# A nanobody against a Spo0E-like protein from Ruminococcus

## The starting interface

The starting design is a nanobody modelled against a helical surface of the Spo0E-like sporulation regulatory protein from Ruminococcus. All structures and binding effects described here are computed, not measured.

Target sequence: MTELISNYTHSRALVRQRITELSQLRRKLLECGDSRRAQELDLDRRIRLLYEEHGELQQVISHLTSYRRG

Starting design: DVQLVESGGGLVQPGGSLRLSCAASGFTFSSYVMGWFRQAPGKEREFIGAIRRSGRRPFYAVSVKGRFTISRDNSKNTLYLQMNSLRPEDTAVYYCAAAKVLGDSSDDYDYWGQGTLVTVSS

Predicted complex (target, then binder):
Amino acid sequence: MTELISNYTHSRALVRQRITELSQLRRKLLECGDSRRAQELDLDRRIRLLYEEHGELQQVISHLTSYRRG
Amino acid sequence: DVQLVESGGGLVQPGGSLRLSCAASGFTFSSYVMGWFRQAPGKEREFIGAIRRSGRRPFYAVSVKGRFTISRDNSKNTLYLQMNSLRPEDTAVYYCAAAKVLGDSSDDYDYWGQGTLVTVSS
Repeated sequence: MTELISNYTHSRALVRQRITELSQLRRKLLECGDSRRAQELDLDRRIRLLYEEHGELQQVISHLTSYRRG
Repeated sequence: DVQLVESGGGLVQPGGSLRLSCAASGFTFSSYVMGWFRQAPGKEREFIGAIRRSGRRPFYAVSVKGRFTISRDNSKNTLYLQMNSLRPEDTAVYYCAAAKVLGDSSDDYDYWGQGTLVTVSS
């Protein structure tokens, strides 16, 4: 239980970091007028999938934390 | 004692199909993103695709999109790769890998299998 919660929490932090990294890259490319490269790197879809992954992790962590307290 | 073991590789004719399996043990399979990579002789390892913990919305490299399908069965600790419409250029050693974040780089993956050989030849 503790190891499982720790694994999910670490994954959530990494997902949040990756969202930040890709969002900064996307913003930088758009500011330079390089929207074609942002599209070729598939950044919009990758960022959306990461947000979905983050949401799934949030639900699992919340459930496991609630069970442990209850 | 983390172990990933690929199976299902072999010789197949162009246009044929194969299904690869990756059996996982020694870690909580359902808490990891899983991915497939391949490496042809003399070439760099190539990302094929990845699948989230839930099994939803696999992510594919352009070179295989529409021909390959990734799935997972968390109750069996197994990852799958269905390969259809195979071409000679799909010849490679295929690897499964596990990560904590959905990604398309080898550096994103913590655990690796030893690989299974797929040969597509007339």

Numbering is sequential along each chain and follows no antibody scheme. The binder's CDR3 lays Lys100, Val101 and Leu102 across a hydrophobic patch formed by target Leu14, Val15 and Leu49, while its Asp104 and Asp108 pair with target Arg46 and Arg18. CDR2 presents arginines to target Glu52, Glu53 and Glu56, and CDR1 rests against target Tyr8. Each trial mutates the parent sequence, meaning the best design so far, and is compared with it.

## Charged and polar contacts around CDR2

Trial 1 makes the mutations Arg53Lys/Val101Phe/Asp108Arg. In the parent, Arg53 hydrogen-bonds to target Ser11, pairs with Glu53 and leans on Leu57. Binder Val101 touches target Leu14, Val15 and Arg18, the last of which is also the partner of binder Asp108. Predicted affinity decreases sharply, and the variant cannot be placed reliably. Reversing the charge beside target Arg18 is a plausible cause, though the three mutations are not separated.

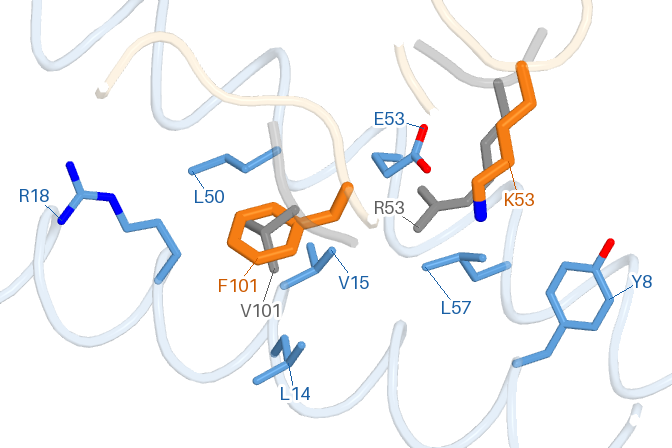
Val101Phe and Arg53Lys, with old side chains in gray, new ones in orange, and target residues including Leu14, Arg18 and Glu53 in blue. Each close-up shows one of several predicted models, with close polar atoms joined by dashes; some don't hold up in repeat predictions, and the text doesn't count them.

Trial 2 introduces Arg52Thr/Ser54Asn/Gly103Ser. Binder Arg52 forms salt bridges with target Glu52 and Glu56, Ser54 hydrogen-bonds to that same Glu56, and Gly103 grazes target Arg18. Computed binding is essentially unchanged, and the parent is kept. Thr52 has no steady partner, Asn54 preserves the bond to Glu56, and Ser103 gains one to Arg18. Among other adjustments, binder Lys100 bonds to target Asn7 and Val101 loses its contact with target Arg18. Gains and losses may roughly cancel.

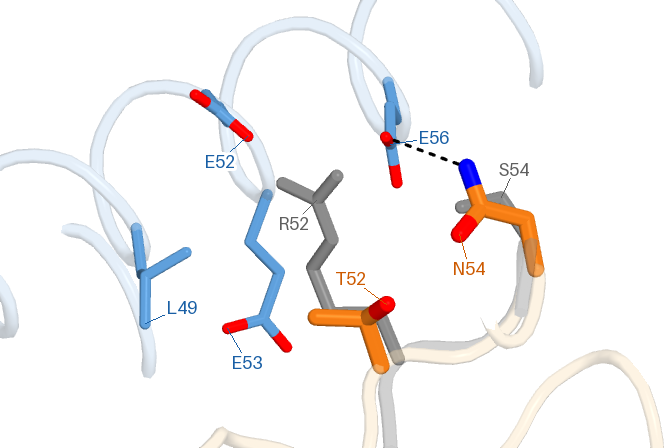
Arg52Thr and Ser54Asn beside target Glu52, Glu53 and Glu56.

In trial 3, Val33Leu/Ser54Asn/Arg57Thr alters a glancing contact with target Glu53, the hydrogen bond to Glu56, and an arginine that pairs with target Glu52 near the like charge of Arg48. The variant ranks worse and has no dependable pose. Since Asn54 keeps its bond in trial 2, the lost salt bridge or the larger residue at position 33 is the likelier cause.

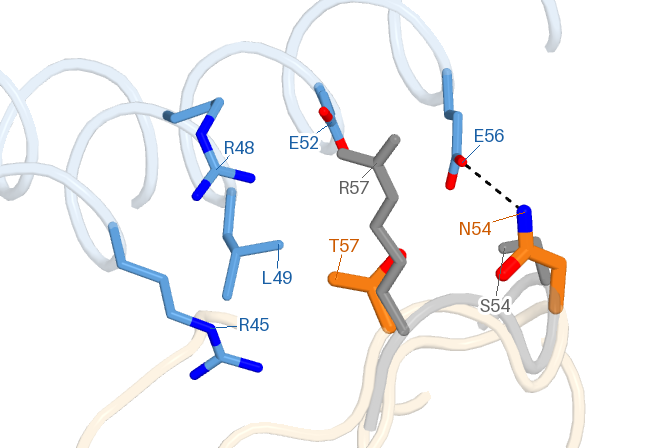
Arg57Thr and Ser54Asn with target Arg48, Glu52 and Glu56.

## CDR3 and the hydrophobic patch

Trial 4 tests Leu102Pro alone. The leucine lies against target Leu49, and its backbone hydrogen-bonds to target Glu53. The mutation is predicted to diminish binding, leaving the pose uncertain. Proline lacks an amide hydrogen and restricts the backbone, so it could disturb both interactions.

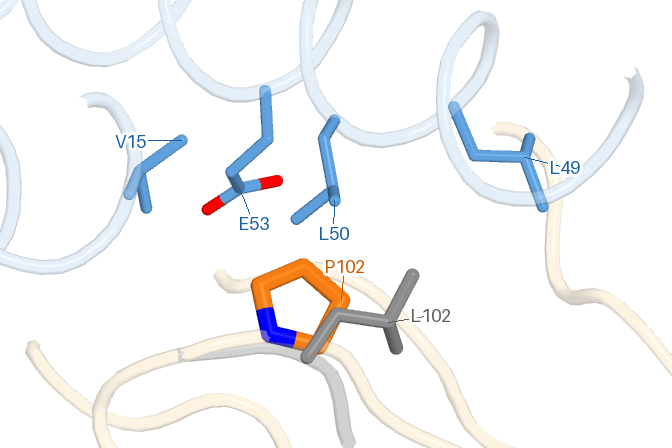
Leu102Pro near target Leu49, Leu50 and Glu53.

Trial 5 combines Ser31Lys/Arg57Tyr/Lys100Asn. Binder Ser31 touches target Tyr8 and Arg57 pairs with target Glu52, while Lys100 hydrogen-bonds to target His10 and lies along Ser11 and Leu14. Computed binding goes down, and no clear arrangement emerges. Tyrosine cannot supply the salt bridge and asparagine lacks lysine's reach, either of which might contribute.

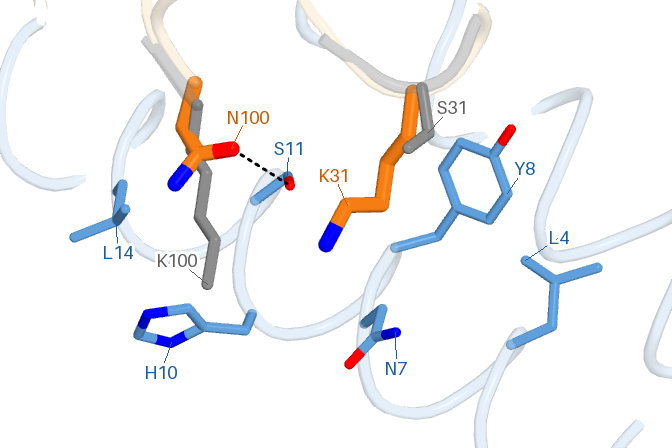
Lys100Asn and Ser31Lys with target Tyr8, His10, Ser11 and Leu14.

With Arg57Trp/Lys100Pro/Leu102Val, trial 6 changes the residues that meet target Glu52, His10 and Leu49, respectively. The variant is less likely to bind, by the model. Its contacts are unresolved, but a proline and a β-branched valine so close together may reshape CDR3, and two positive charges are also lost.

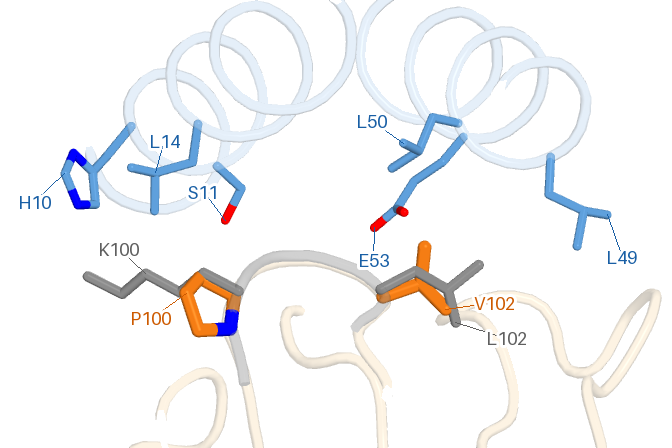
Lys100Pro and Leu102Val near target His10, Leu14 and Leu49.

Trial 7 makes the single mutation Val101Thr, at the residue seated against target Leu14, Val15 and Arg18. Predicted affinity decreases, and the binder has no trustworthy placement. Threonine is nearly the same shape as valine but replaces a methyl group with a hydroxyl. The result suggests a cost for burying a polar group against this nonpolar surface.

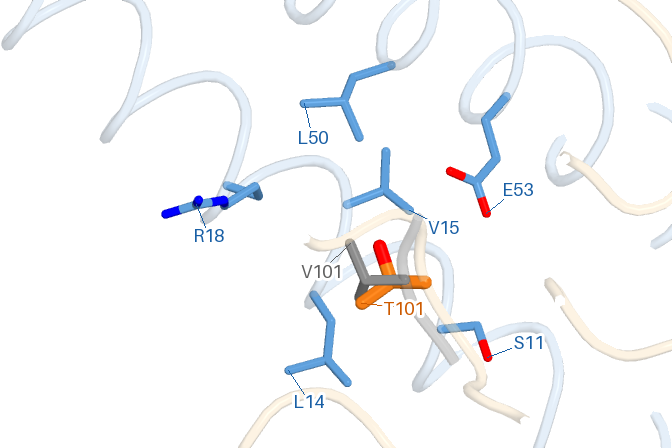
Val101Thr among target Leu14, Val15, Arg18 and Leu50.

Trial 8 applies Arg53His/Lys100Tyr/Leu102Trp, replacing the side chains that pair with target Glu53, bond to His10 and cover Leu49. The design ranks far worse, with no well-defined complex. Three rigid rings may fit poorly where more flexible chains sit, and a mostly neutral histidine would be a weak substitute in a salt bridge.

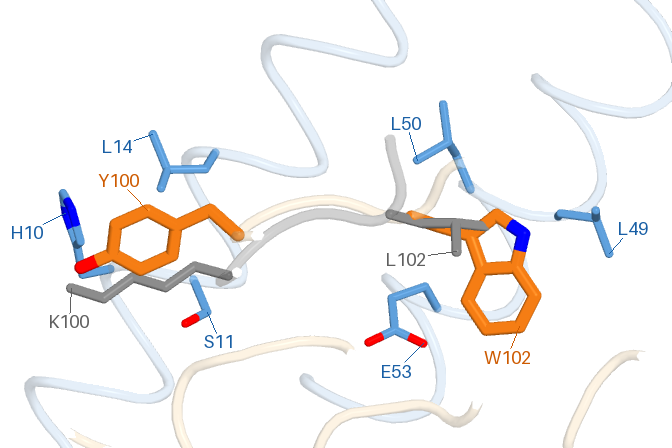
Lys100Tyr and Leu102Trp with target His10, Leu14, Leu49 and Glu53.

Trial 9 carries Val33Ile/Arg52Asn/Lys100Tyr. Binder Val33 only brushes target Glu53, Arg52 bridges target Glu52 and Glu56, and Lys100 reaches target His10. The combination is predicted to diminish binding, and its pose is unclear. Trial 2 loses Arg52 at little net cost, which points tentatively toward position 100 or 33.

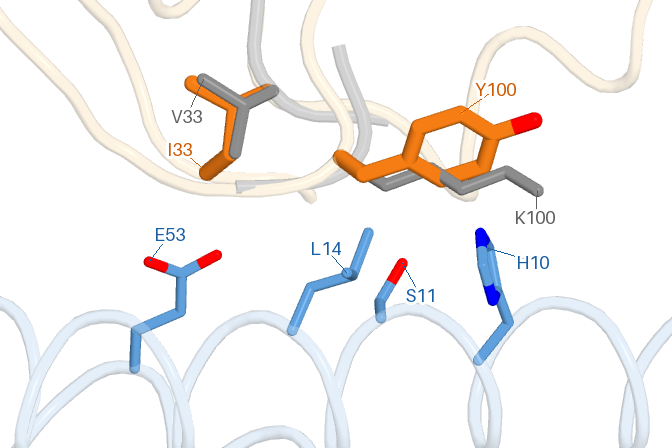
Lys100Tyr and Val33Ile near target His10, Ser11, Leu14 and Glu53.

Trial 10 isolates Leu102Trp, at the contact with target Leu49 and Glu53. Computed binding goes down, and the new contacts cannot be assigned. The indole is probably too bulky here, so hydrophobicity alone does not seem sufficient at this position.

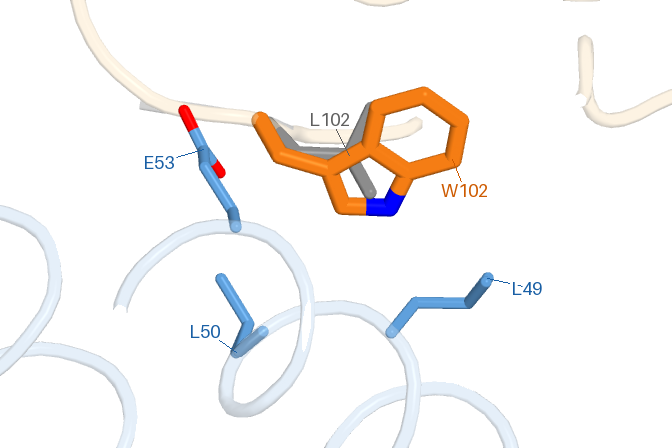
Leu102Trp beside target Leu49, Leu50 and Glu53.

## The surroundings of target Arg18

Trial 11 introduces Arg53Lys/Val101Tyr/Asp108Ile. The parent's Arg53 engages target Ser11, Glu53 and Leu57, its Val101 sits on the hydrophobic patch, and its Asp108 pairs with target Arg18. Predicted affinity decreases greatly, and no convincing pose is found. As in trial 1, the acidic partner of Arg18 is removed, a possible shared cause that neither trial isolates.

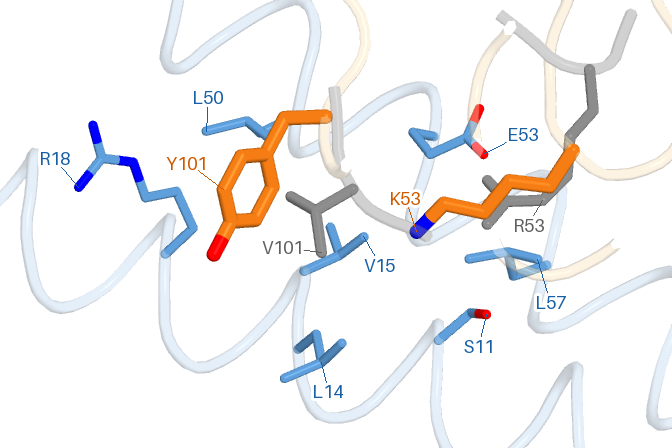
Val101Tyr and Arg53Lys with target Ser11, Leu14, Arg18 and Glu53.

In trial 12, Arg53His/Lys100Val/Val101Arg changes the salt bridge to target Glu53, the hydrogen bond to His10, and the packing against Leu14, Val15 and Arg18. By the model, this variant is much less likely to bind. Its geometry is uncertain, but an arginine at 101 would bring positive charge onto a nonpolar patch next to a target arginine.

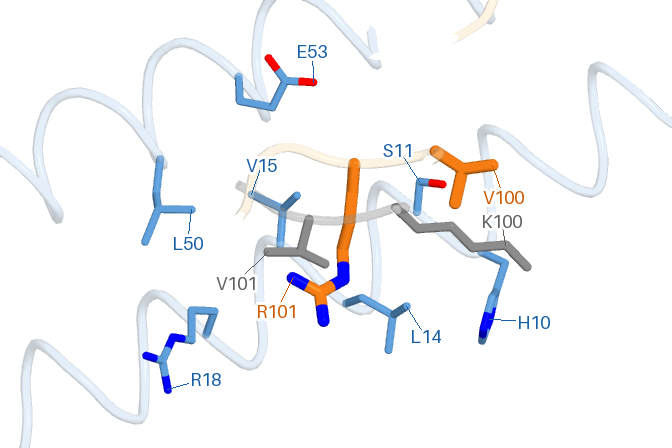
Val101Arg and Lys100Val near target His10, Leu14, Val15 and Arg18.

Trial 13 tests Gly103Ser alone, where the glycine makes only faint contact with target Arg18. The mutation is predicted to boost binding and enters the parent sequence. Ser103 hydrogen-bonds to Arg18, which probably explains the gain, although replacing glycine may also steady the loop. In trial 2, the accompanying CDR2 mutations apparently offset this benefit.

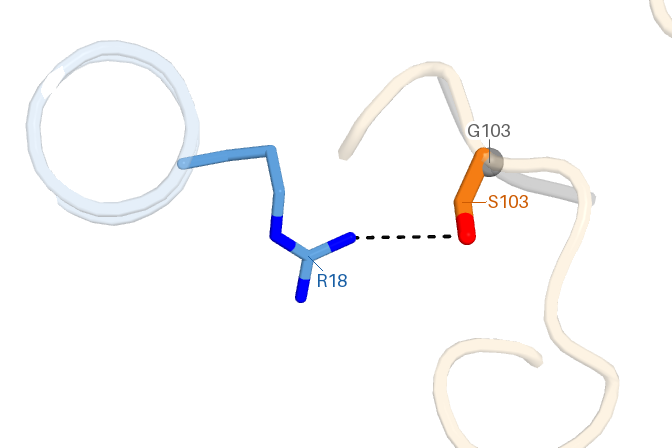
Gly103Ser beside target Arg18.

Trial 14 makes Val101Thr in the new parent, whose valine rests on target Leu14 and Val15. Computed binding goes down steeply, again without a reliable pose. Ser103 does not compensate, which strengthens the inference that the part of residue 101 lying on the patch should be nonpolar.

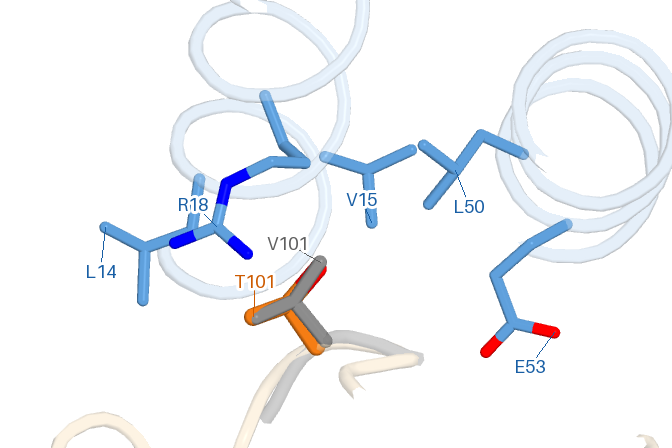
Val101Thr with target Leu14, Val15, Arg18 and Leu50.

Trial 15 combines Ser30Asp/Val101Ala/Ser103Arg. Binder Ser30 skims target Tyr8, Val101 covers target Leu14 and Val15, and Ser103 bonds to target Arg18. The variant ranks far worse, and its placement is undetermined. Alanine may leave the patch underfilled, while the new arginine may be repelled by Arg18.

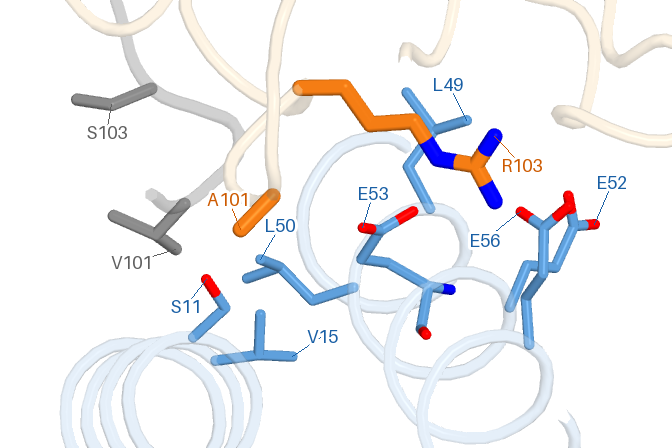
Val101Ala and Ser103Arg with target Val15, Leu49, Leu50 and Glu53.

Trial 16 applies Thr28Val/Arg53Lys/Val101Tyr. Binder Thr28 has no lasting contact, Arg53 meets target Ser11, Glu53 and Leu57, and Val101 touches target Leu14 and Val15. Predicted affinity increases greatly, and all three mutations pass into the parent sequence.

The binder shifts on the target. Tyr101 spans target Leu14, Val15, Arg18 and Leu50, while Lys53 hydrogen-bonds to target Asn7 and Ser11 and lies against Tyr8. Val28 still has no steady partner. Binder Arg52 trades target Glu52 for Glu53, Arg57 gains a salt bridge to target Glu56, Leu102 settles against target Glu53, and Ser31 leaves target Tyr8. Fuller coverage of the patch by the ring is a plausible contributor, but no single mutation can be credited. Trial 11 also contains Lys53 and Tyr101, so the contrast suggests that Asp108 matters, although that variant also lacks Ser103 and Val28.

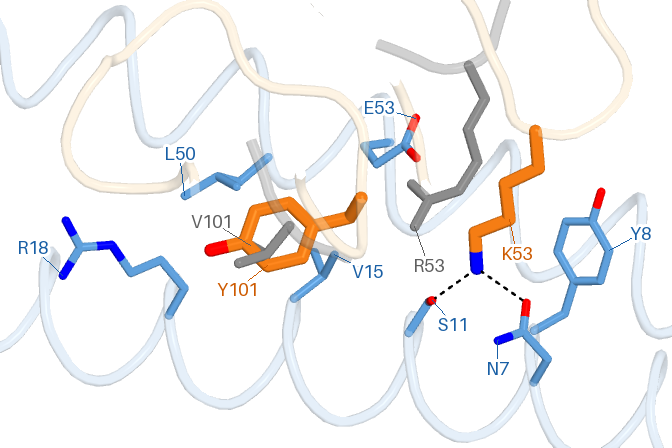
Val101Tyr and Arg53Lys with target Asn7, Tyr8, Ser11, Val15, Arg18 and Leu50.

Trial 17 makes Tyr101Gly/Leu102Trp/Asp104Asn. Binder Tyr101 covers the patch, Leu102 meets target Glu53 through packing and a backbone hydrogen bond, and Asp104 now pairs with target Arg45 and touches Leu49. These mutations are predicted to diminish binding severely, and no credible pose remains. Removing the ring, neutralizing the aspartate and adding the tryptophan disfavored in trial 10 could all contribute.

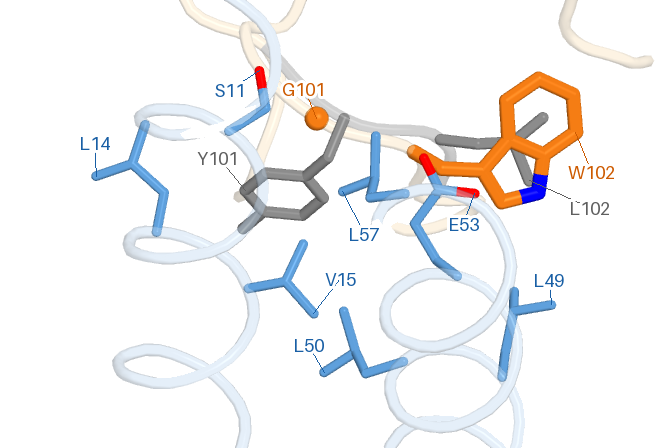
Tyr101Gly and Leu102Trp, overlaid on the parent's pose, with target Leu14, Val15, Leu49 and Glu53.

## The interface as a whole

The best design is that of trial 16, carrying Thr28Val/Arg53Lys/Val101Tyr/Gly103Ser. It ranks far better than the start, and its interface is predicted with moderate confidence.

Final design: DVQLVESGGGLVQPGGSLRLSCAASGFVFSSYVMGWFRQAPGKEREFIGAIRKSGRRPFYAVSVKGRFTISRDNSKNTLYLQMNSLRPEDTAVYYCAAAKYLSDSSDDYDYWGQGTLVTVSS

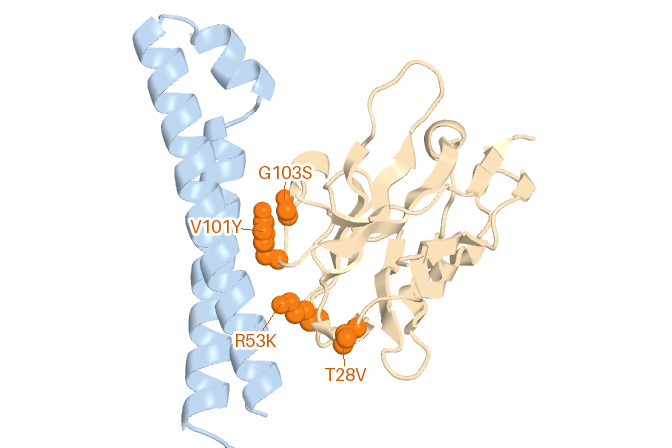
The final complex, with the target in pale blue, the binder in pale orange and side chains that differ from the start as orange spheres.

The predictions favor a hydrophobic center flanked by complementary charges. At the center, binder position 101 is best served by nonpolar surface against target Leu14 and Val15, supplied by valine or, in the best combination, by a tyrosine ring that also reaches Arg18 and Leu50. Position 102 favors leucine, with its backbone bonded to target Glu53. Binder Lys100 lies on target Leu14 and bonds through its backbone to Ser11. Every variant replacing it ranks worse, though none changes it alone.

Around this center, the target's arginines favor acidic or small polar partners. Binder Asp104, Asp107 and Asp108 pair with target Arg45, Arg46 and Arg18, respectively, and binder Ser105 also bonds to Arg46. Serine outranks glycine at 103, although its bond to Arg18 is not evident in the final pose. The target's glutamates favor a basic CDR2, where Arg52, Arg56 and Arg57 converge on target Glu56 and Arg52 also reaches Glu53. Binder Lys53 bonds to target Asn7 and Ser11, and binder Phe59 covers target Leu49.

The clearest mutations to avoid, according to the predictions, are threonine at 101 and proline or tryptophan at 102. On the weaker evidence of combined mutations, the predictions also disfavor very small or positively charged residues at 101, histidine at 53, and the loss of Arg57 or Asp108.